Fitting a nanobody to an acidic and hydrophobic site on a DUF6894 protein

A surface that mixes hydrocarbon with carboxylates poses a double problem: a binder must bury the nonpolar groups without depriving the neighbouring acids of water or other polar partners. The DUF6894 domain-containing protein from Methylobacterium presents such a surface. All structures and binding outcomes described here are computed, and none has been measured.

Target sequence: MPAYRFTVTIDDHAPHEPVFRHLRDADQAFDEAGRLAREIWAASGDQRLMRAVVVVTDAEGEIVLEFPFTEAITGP

Starting nanobody: QLQLVESGGGLVQAGGSMRLSCAASGTISRYVMGWHRQAPGKQRELVAKIFILNTEYDDSVKGRFTISRDNTKNTVYLQMNSLKVEDTAVYYCAAARISDREFDYWGQGTQVTVSS

Folding the sequences together gives this model.
Amino acid sequence: MPAYRFTVTIDDHAPHEPVFRHLRDADQAFDEAGRLAREIWAASGDQRLMRAVVVVTDAEGEIVLEFPFTEAITGP
Amino acid sequence: QLQLVESGGGLVQAGGSMRLSCAASGTISRYVMGWHRQAPGKQRELVAKIFILNTEYDDSVKGRFTISRDNTKNTVYLQMNSLKVEDTAVYYCAAARISDREFDYWGQGTQVTVSS
């Protein structure tokens, strides 16, 4: 399964360690980015997370998607 | 299985405005959502697309059209301002999975007619 790297960024800084997952495809990476964002939000409540983005890169280092925390928190 | 239904089309005078809506049968947040149009005798063309907060527009509509979405209502919008006769077309709502290279889900379309 392809490898994906999940980096949480706030104002172009990455205060958290990156997370690595082996996932089937980018659709699963989307689900994992949302899950990770919701988990971090639940644990912290840090207001700066409203500006945070989960940047997902593949094994080649290409950005696959950028998942804003606001999307994870305010979605249904 | 995602179903898309467009609404809001009709007749409008040149220079006018119109807002199209696309109601989805399920959650849209994971899809690239787009509006396409097809004028009589022309090929269908992408007008605008949106994924999360990222938008892209055809050059012919930049500054006049705005795509947006409301995830709580599973709805995508196309606000069309400063309409021109050449904007006359059937407008289609479409959706693509992130991993797909093409739009896989299509609505039936709504007619937009711009009269002078």

Numbering runs sequentially along each chain and follows no antibody scheme. In the starting design, which serves as the first lead, Arg30 of CDR1, Phe51 of CDR2 and Ile98 of CDR3 gather around target Phe30, while binder Ile52 and Leu53 meet target Pro68. Binder Arg30 also pairs with target Asp31, CDR3 hydrogen-bonds to target Asp27, and framework Arg69 and Asn71 engage target Glu71. Every substitution is made in the binder.

The first variant, S99H, replaces a CDR3 serine that hydrogen-bonds to target Asp27 through both backbone and side chain. It leaves the nanobody a weaker predicted binder. No reliable bound arrangement emerges, but an imidazole plausibly cannot reproduce the close geometry of a small hydroxyl.

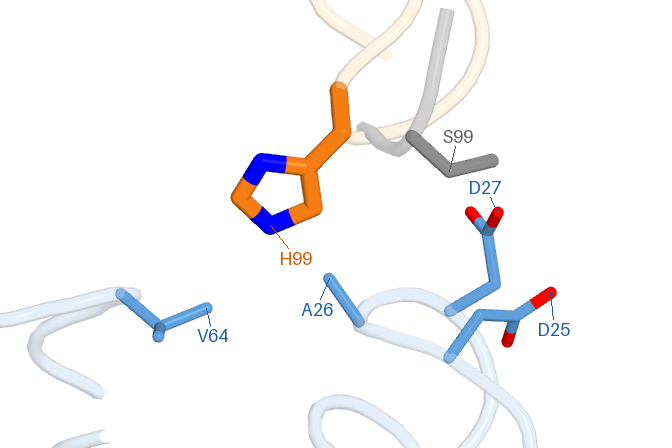
S99H is overlaid on the lead's pose, with the old side chain gray, the new one orange, and target Asp25, Ala26, Asp27 and Val64 blue. Dashes in these pictures mark polar contacts in a single prediction; the discussion ignores those that don't recur across predictions.

F51Y/R97H alters the CDR2 ring resting on target Phe30 and a CDR3 arginine that grazes target Asp27. With the current lead as reference, the prediction is worse. The variant cannot be placed with confidence, and the cost of the added hydroxyl cannot be separated from that of the lost arginine.

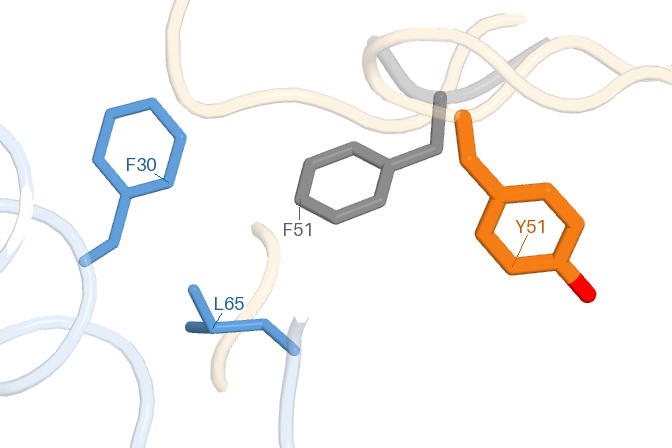
F51Y is overlaid on the lead's pose beside target Phe30 and Leu65.

I52L moves the branch point of a CDR2 side chain that touches target Phe67, Pro68 and Glu71. Versus the current lead, it is predicted to bind better, and it is carried forward. Leu52 keeps those partners and adds target Phe30 and Leu65, while binder Phe51 also reaches Leu65. Branching farther from the backbone probably helps the same nonpolar volume span the target's helix and strand.

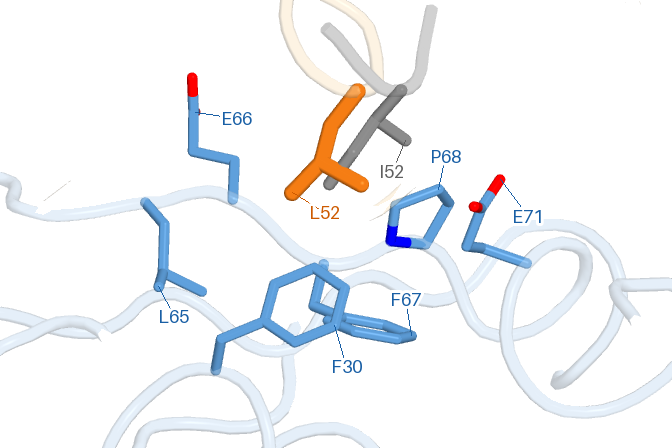
I52L is shown among target Phe30, Leu65, Phe67, Pro68 and Glu71.

F51Y, now alone, adds a hydroxyl to the ring lying against target Phe30 and Leu65. It leaves a roughly equally good predicted binder and is not retained. Tyr51 keeps both contacts. Binder Arg30 and Arg97 gain salt bridges to target Asp27, perhaps offsetting Ile98's loss of its backbone hydrogen bond and its contact with target Phe30. This tolerance casts suspicion on R97H in the earlier pair, although the background differs.

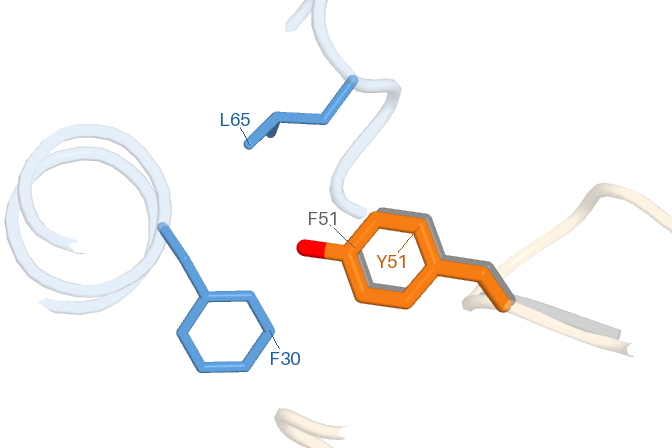
F51Y is shown with target Phe30 and Leu65.

S29E/L53F changes a CDR1 serine at the fringe of target Phe30 and Glu71, and the CDR2 leucine lying on target Pro68. Set against the current lead, the computed result is far worse, with no dependable complex. The new carboxylate may repel Glu71, or the ring may crowd Pro68.

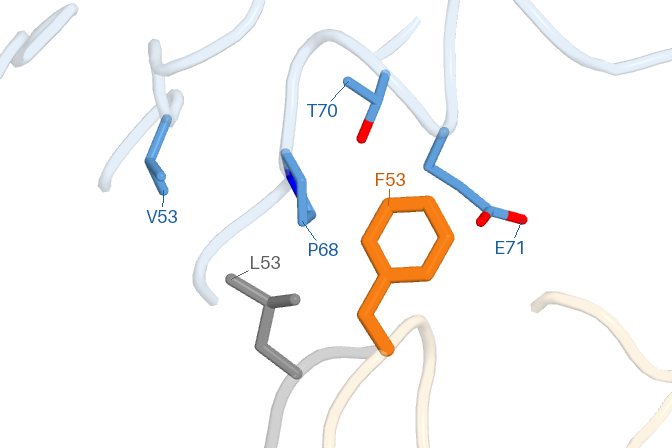
L53F is shown near target Val53, Pro68, Thr70 and Glu71.

R30H/L52D replaces the arginine that covers target Phe30 and pairs with Asp31, along with the leucine seated among target Phe30, Leu65, Phe67, Pro68 and Glu71. Versus the current lead, it is predicted to bind far worse. Its placement is uncertain, but both changes are suspect: histidine is shorter and mostly neutral, and aspartate brings negative charge into a nonpolar patch beside Glu71.

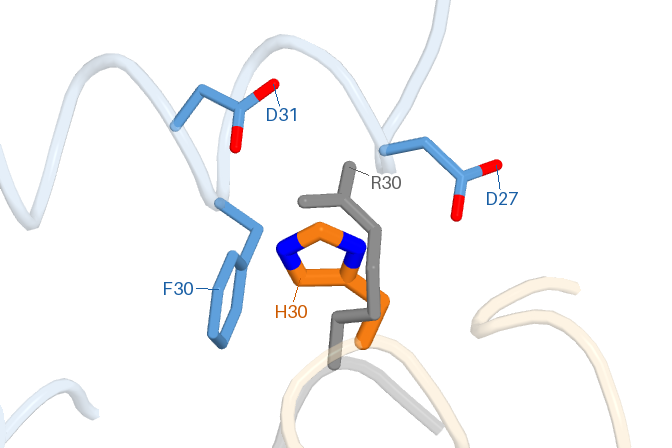
R30H is overlaid on the lead's pose with target Asp27, Phe30 and Asp31.

L52H/S99H alters that same leucine and the serine that bonds to target Asp27 and now also touches Asp25. It leaves a far weaker predicted binder, with no trustworthy geometry. S99H was already unfavorable alone, and the larger loss here suggests that a polar ring also suits position 52 poorly.

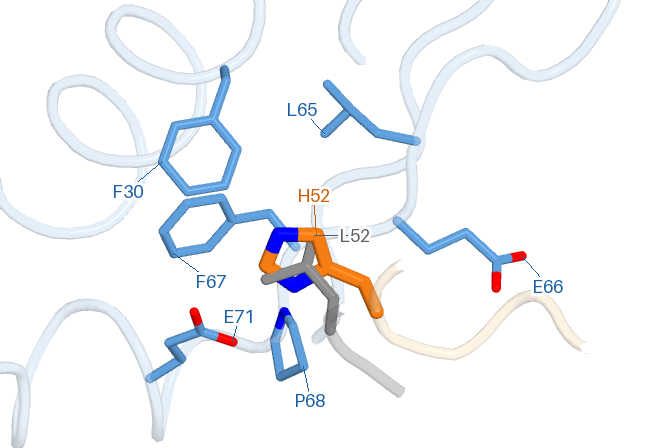
L52H is shown among target Phe30, Leu65, Phe67, Pro68 and Glu71.

F51L/L53I changes the residues flanking binder Leu52, the first touching target Phe30 and Leu65 and the second Pro68. Compared with the current lead, the prediction is better, and both substitutions are kept. Leu51 retains only Leu65, while Ile53 meets target Glu66 as well as Pro68. Binder Asn54 and Ile98 gain packing against Glu66 and Leu65, respectively. The loops appear to settle closer to the target strand, though neither substitution can claim the gain alone.

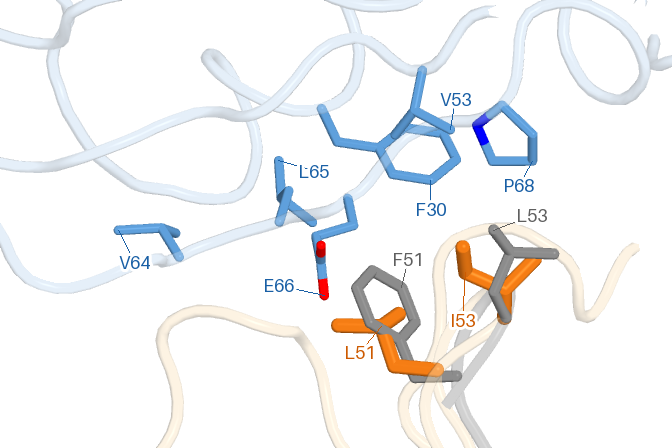
F51L/L53I is shown with target Phe30, Val53, Leu65, Glu66 and Pro68.

N54R/S99H replaces a CDR2 asparagine hydrogen-bonded to target Glu66 and the serine bonded to target Asp27. Versus the current lead, it is predicted to bind worse. Arg54 forms a salt bridge with Glu66 and touches target Ile63, and binder Arg30 pairs with Asp27. However, His99 scarcely reaches Asp27, and binder Ile98 loses its backbone bond and its Leu65 contact. The new charge pairs seem unable to compensate for a loosened CDR3.

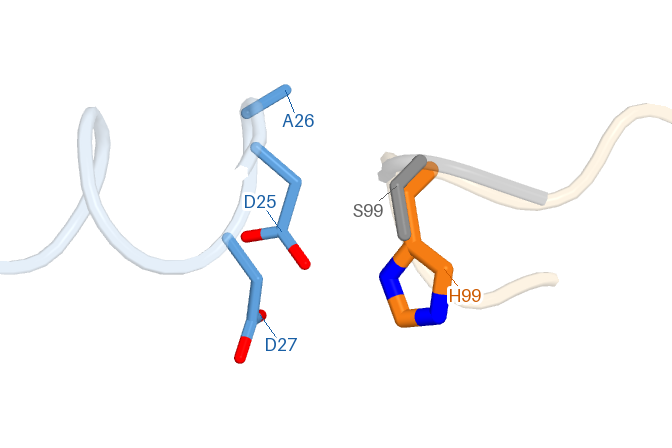
S99H is shown beside target Asp25, Ala26 and Asp27.

L51V shortens the side chain resting on target Leu65. It leaves the nanobody a weaker predicted binder. Val51 makes no persistent contact with the target, which suggests that this position needs the reach of at least a leucine.

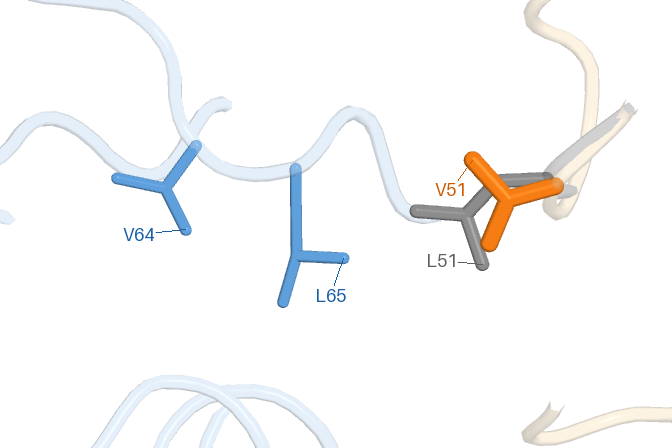
L51V is shown with target Val64 and Leu65.

R97K/S99Y changes two CDR3 partners of target Asp27, an arginine that forms a salt bridge in this lead and the hydrogen-bonding serine. Relative to the current lead, the computed outcome is far worse, and no clear binding mode is found. Since lysine preserves the charge, the bulk of tyrosine is the likelier cause, although it is not tested separately.

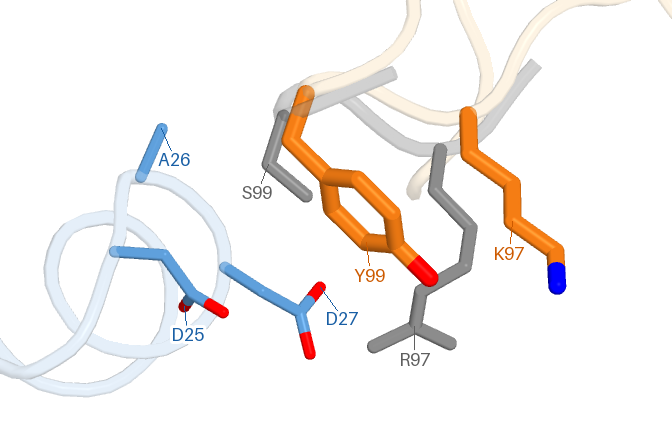
R97K/S99Y is shown near target Asp25, Ala26 and Asp27.

L51F/N54R restores phenylalanine where leucine touches target Leu65, and again replaces the asparagine bonded to target Glu66. Versus the current lead, it is expected to bind worse. Phe51 contacts target Phe30 instead of Leu65, binder Ile98 also leaves Leu65, and Arg54 pairs with Glu66. Lost strand packing may be responsible, but arginine has now appeared in two unfavorable pairs and could carry its own cost.

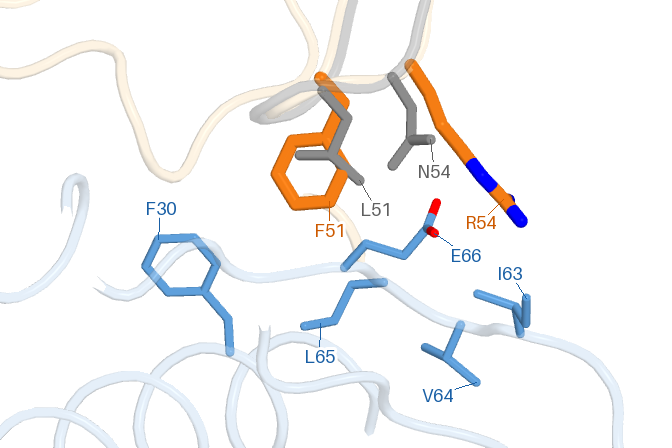
L51F/N54R is shown with target Phe30, Ile63, Leu65 and Glu66.

R30V/L52R removes the arginine on target Phe30 and Asp31 and introduces another where leucine meets target Phe30, Phe67 and Glu71. It leaves a far weaker predicted binder whose position is unresolved. Valine cannot form the salt bridge, and burying a charge between aromatic rings probably costs more than nearby Glu71 can repay.

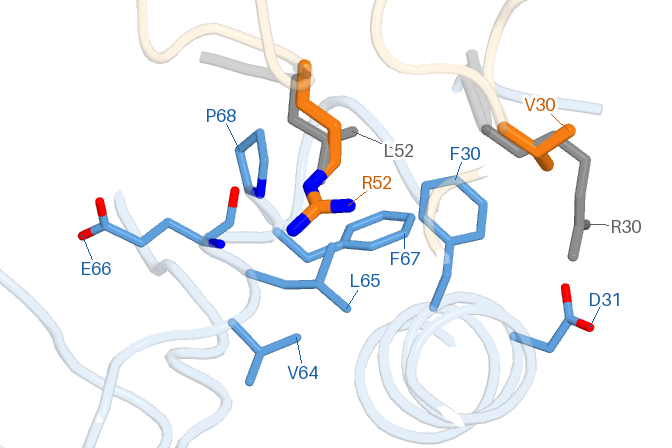
R30V/L52R is overlaid on the lead's pose with target Phe30, Asp31, Leu65 and Phe67.

L52I/I98L exchanges isomers at position 52 and at the CDR3 residue that touches target Ala26, Phe30 and Leu65 while its backbone bonds to Asp27. Against the current lead, the prediction is far worse, without a credible complex. Reversing the favorable I52L probably contributes. Because the starting design accommodated Ile52, the size of the loss suggests that shape also matters at position 98.

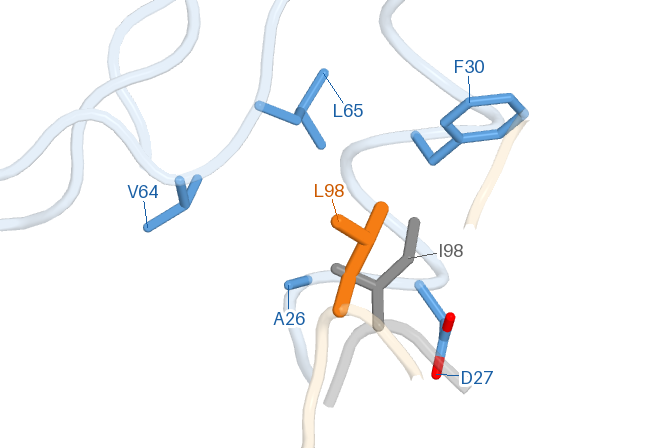
I98L is shown among target Ala26, Asp27, Phe30, Val64 and Leu65.

N54T/E56D changes the asparagine that lies against and bonds to target Glu66, together with a CDR2 glutamate lacking any stable target contact. Versus the current lead, it is predicted to bind better, and both substitutions are adopted. Thr54 keeps the hydrogen bond without the packing, Asp56 remains unengaged, and binder Ile98 loses target Leu65. These contacts do not explain the improvement.

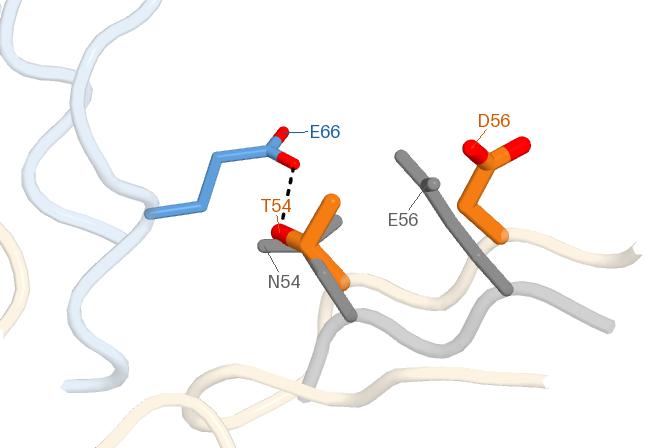
N54T/E56D is shown with target Glu66.

D104A removes a CDR3 carboxylate that has no lasting contact with the target. It leaves about as good a predicted binder, and the current lead stands. Ala104 is likewise unengaged, so this charge seems to matter little. The backbone bond from binder Ile98 to target Asp27 disappears without evident penalty.

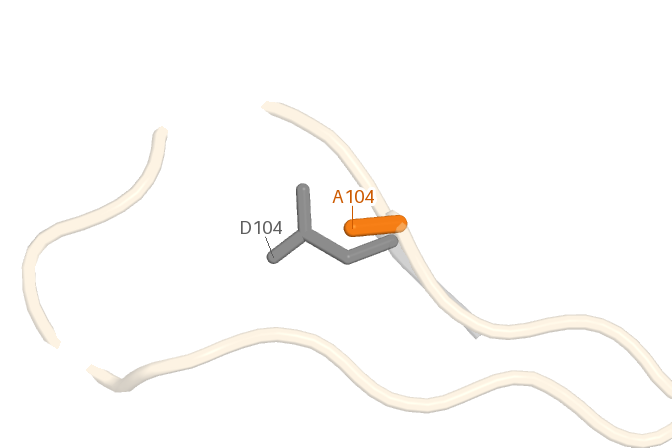
D104A is shown with no target residue near enough to draw.

I98Y/S99D replaces the isoleucine on target Ala26 and Phe30 and the serine beside target Asp25, both hydrogen-bonded to Asp27. With the current lead as reference, the computed result is far worse. No convincing arrangement is obtained, but Asp99 would face the target's acids, and Tyr98 may be too large for the space against the helix.

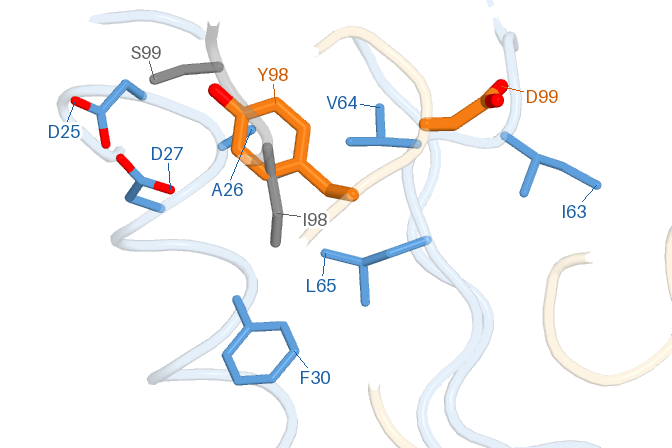
I98Y/S99D is shown with target Asp25, Ala26, Asp27, Phe30 and Leu65.

The best design overall carries F51L/I52L/L53I/N54T/E56D, all in CDR2. It is predicted to bind far better than the starting nanobody, although its modelled interface is only moderately certain.

Final sequence: QLQLVESGGGLVQAGGSMRLSCAASGTISRYVMGWHRQAPGKQRELVAKILLITTDYDDSVKGRFTISRDNTKNTVYLQMNSLKVEDTAVYYCAAARISDREFDYWGQGTQVTVSS

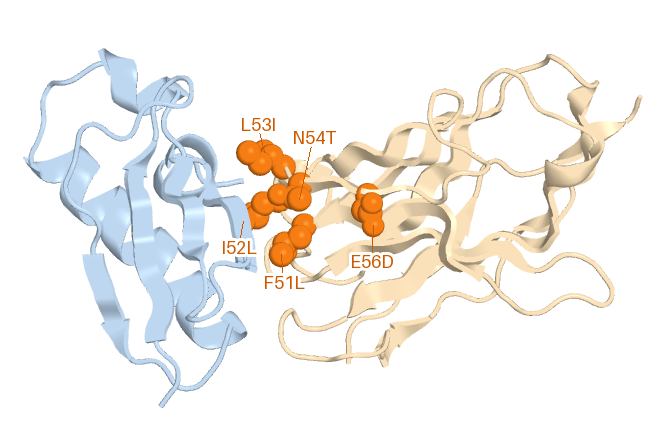
The final complex is shown with the target pale blue, the binder pale orange, and side chains that differ from the start as orange spheres.

For this target, the predictions favor closely fitted aliphatic side chains surrounded by polar partners for the acids. Binder Leu52, the only substitution shown to help on its own, covers target Phe30, Phe67 and Pro68. Binder Ile53 lies on target Val53, Glu66 and Pro68, and binder Ile98 on target Ala26 and Phe30. Leucine is preferred to valine at position 51, although it is not among the final model's principal contacts. Around this core, binder Arg30 pairs with target Asp31, and the small hydroxyl residues Ser99 and Thr54 bond to target Asp27 and Glu66, respectively. Framework Arg69 and Asn71 engage target Glu71, though neither was varied.

The predictions disfavor histidine at position 99 and, on the less direct evidence of paired substitutions, tyrosine or aspartate there, polar or charged residues at 52, and replacement of Arg30 or Ile98. Despite the acidity of the site, no variant that introduces an arginine improves predicted binding. What the predictions favor is preserving the polar contacts while refining the length and branching of the CDR2 side chains.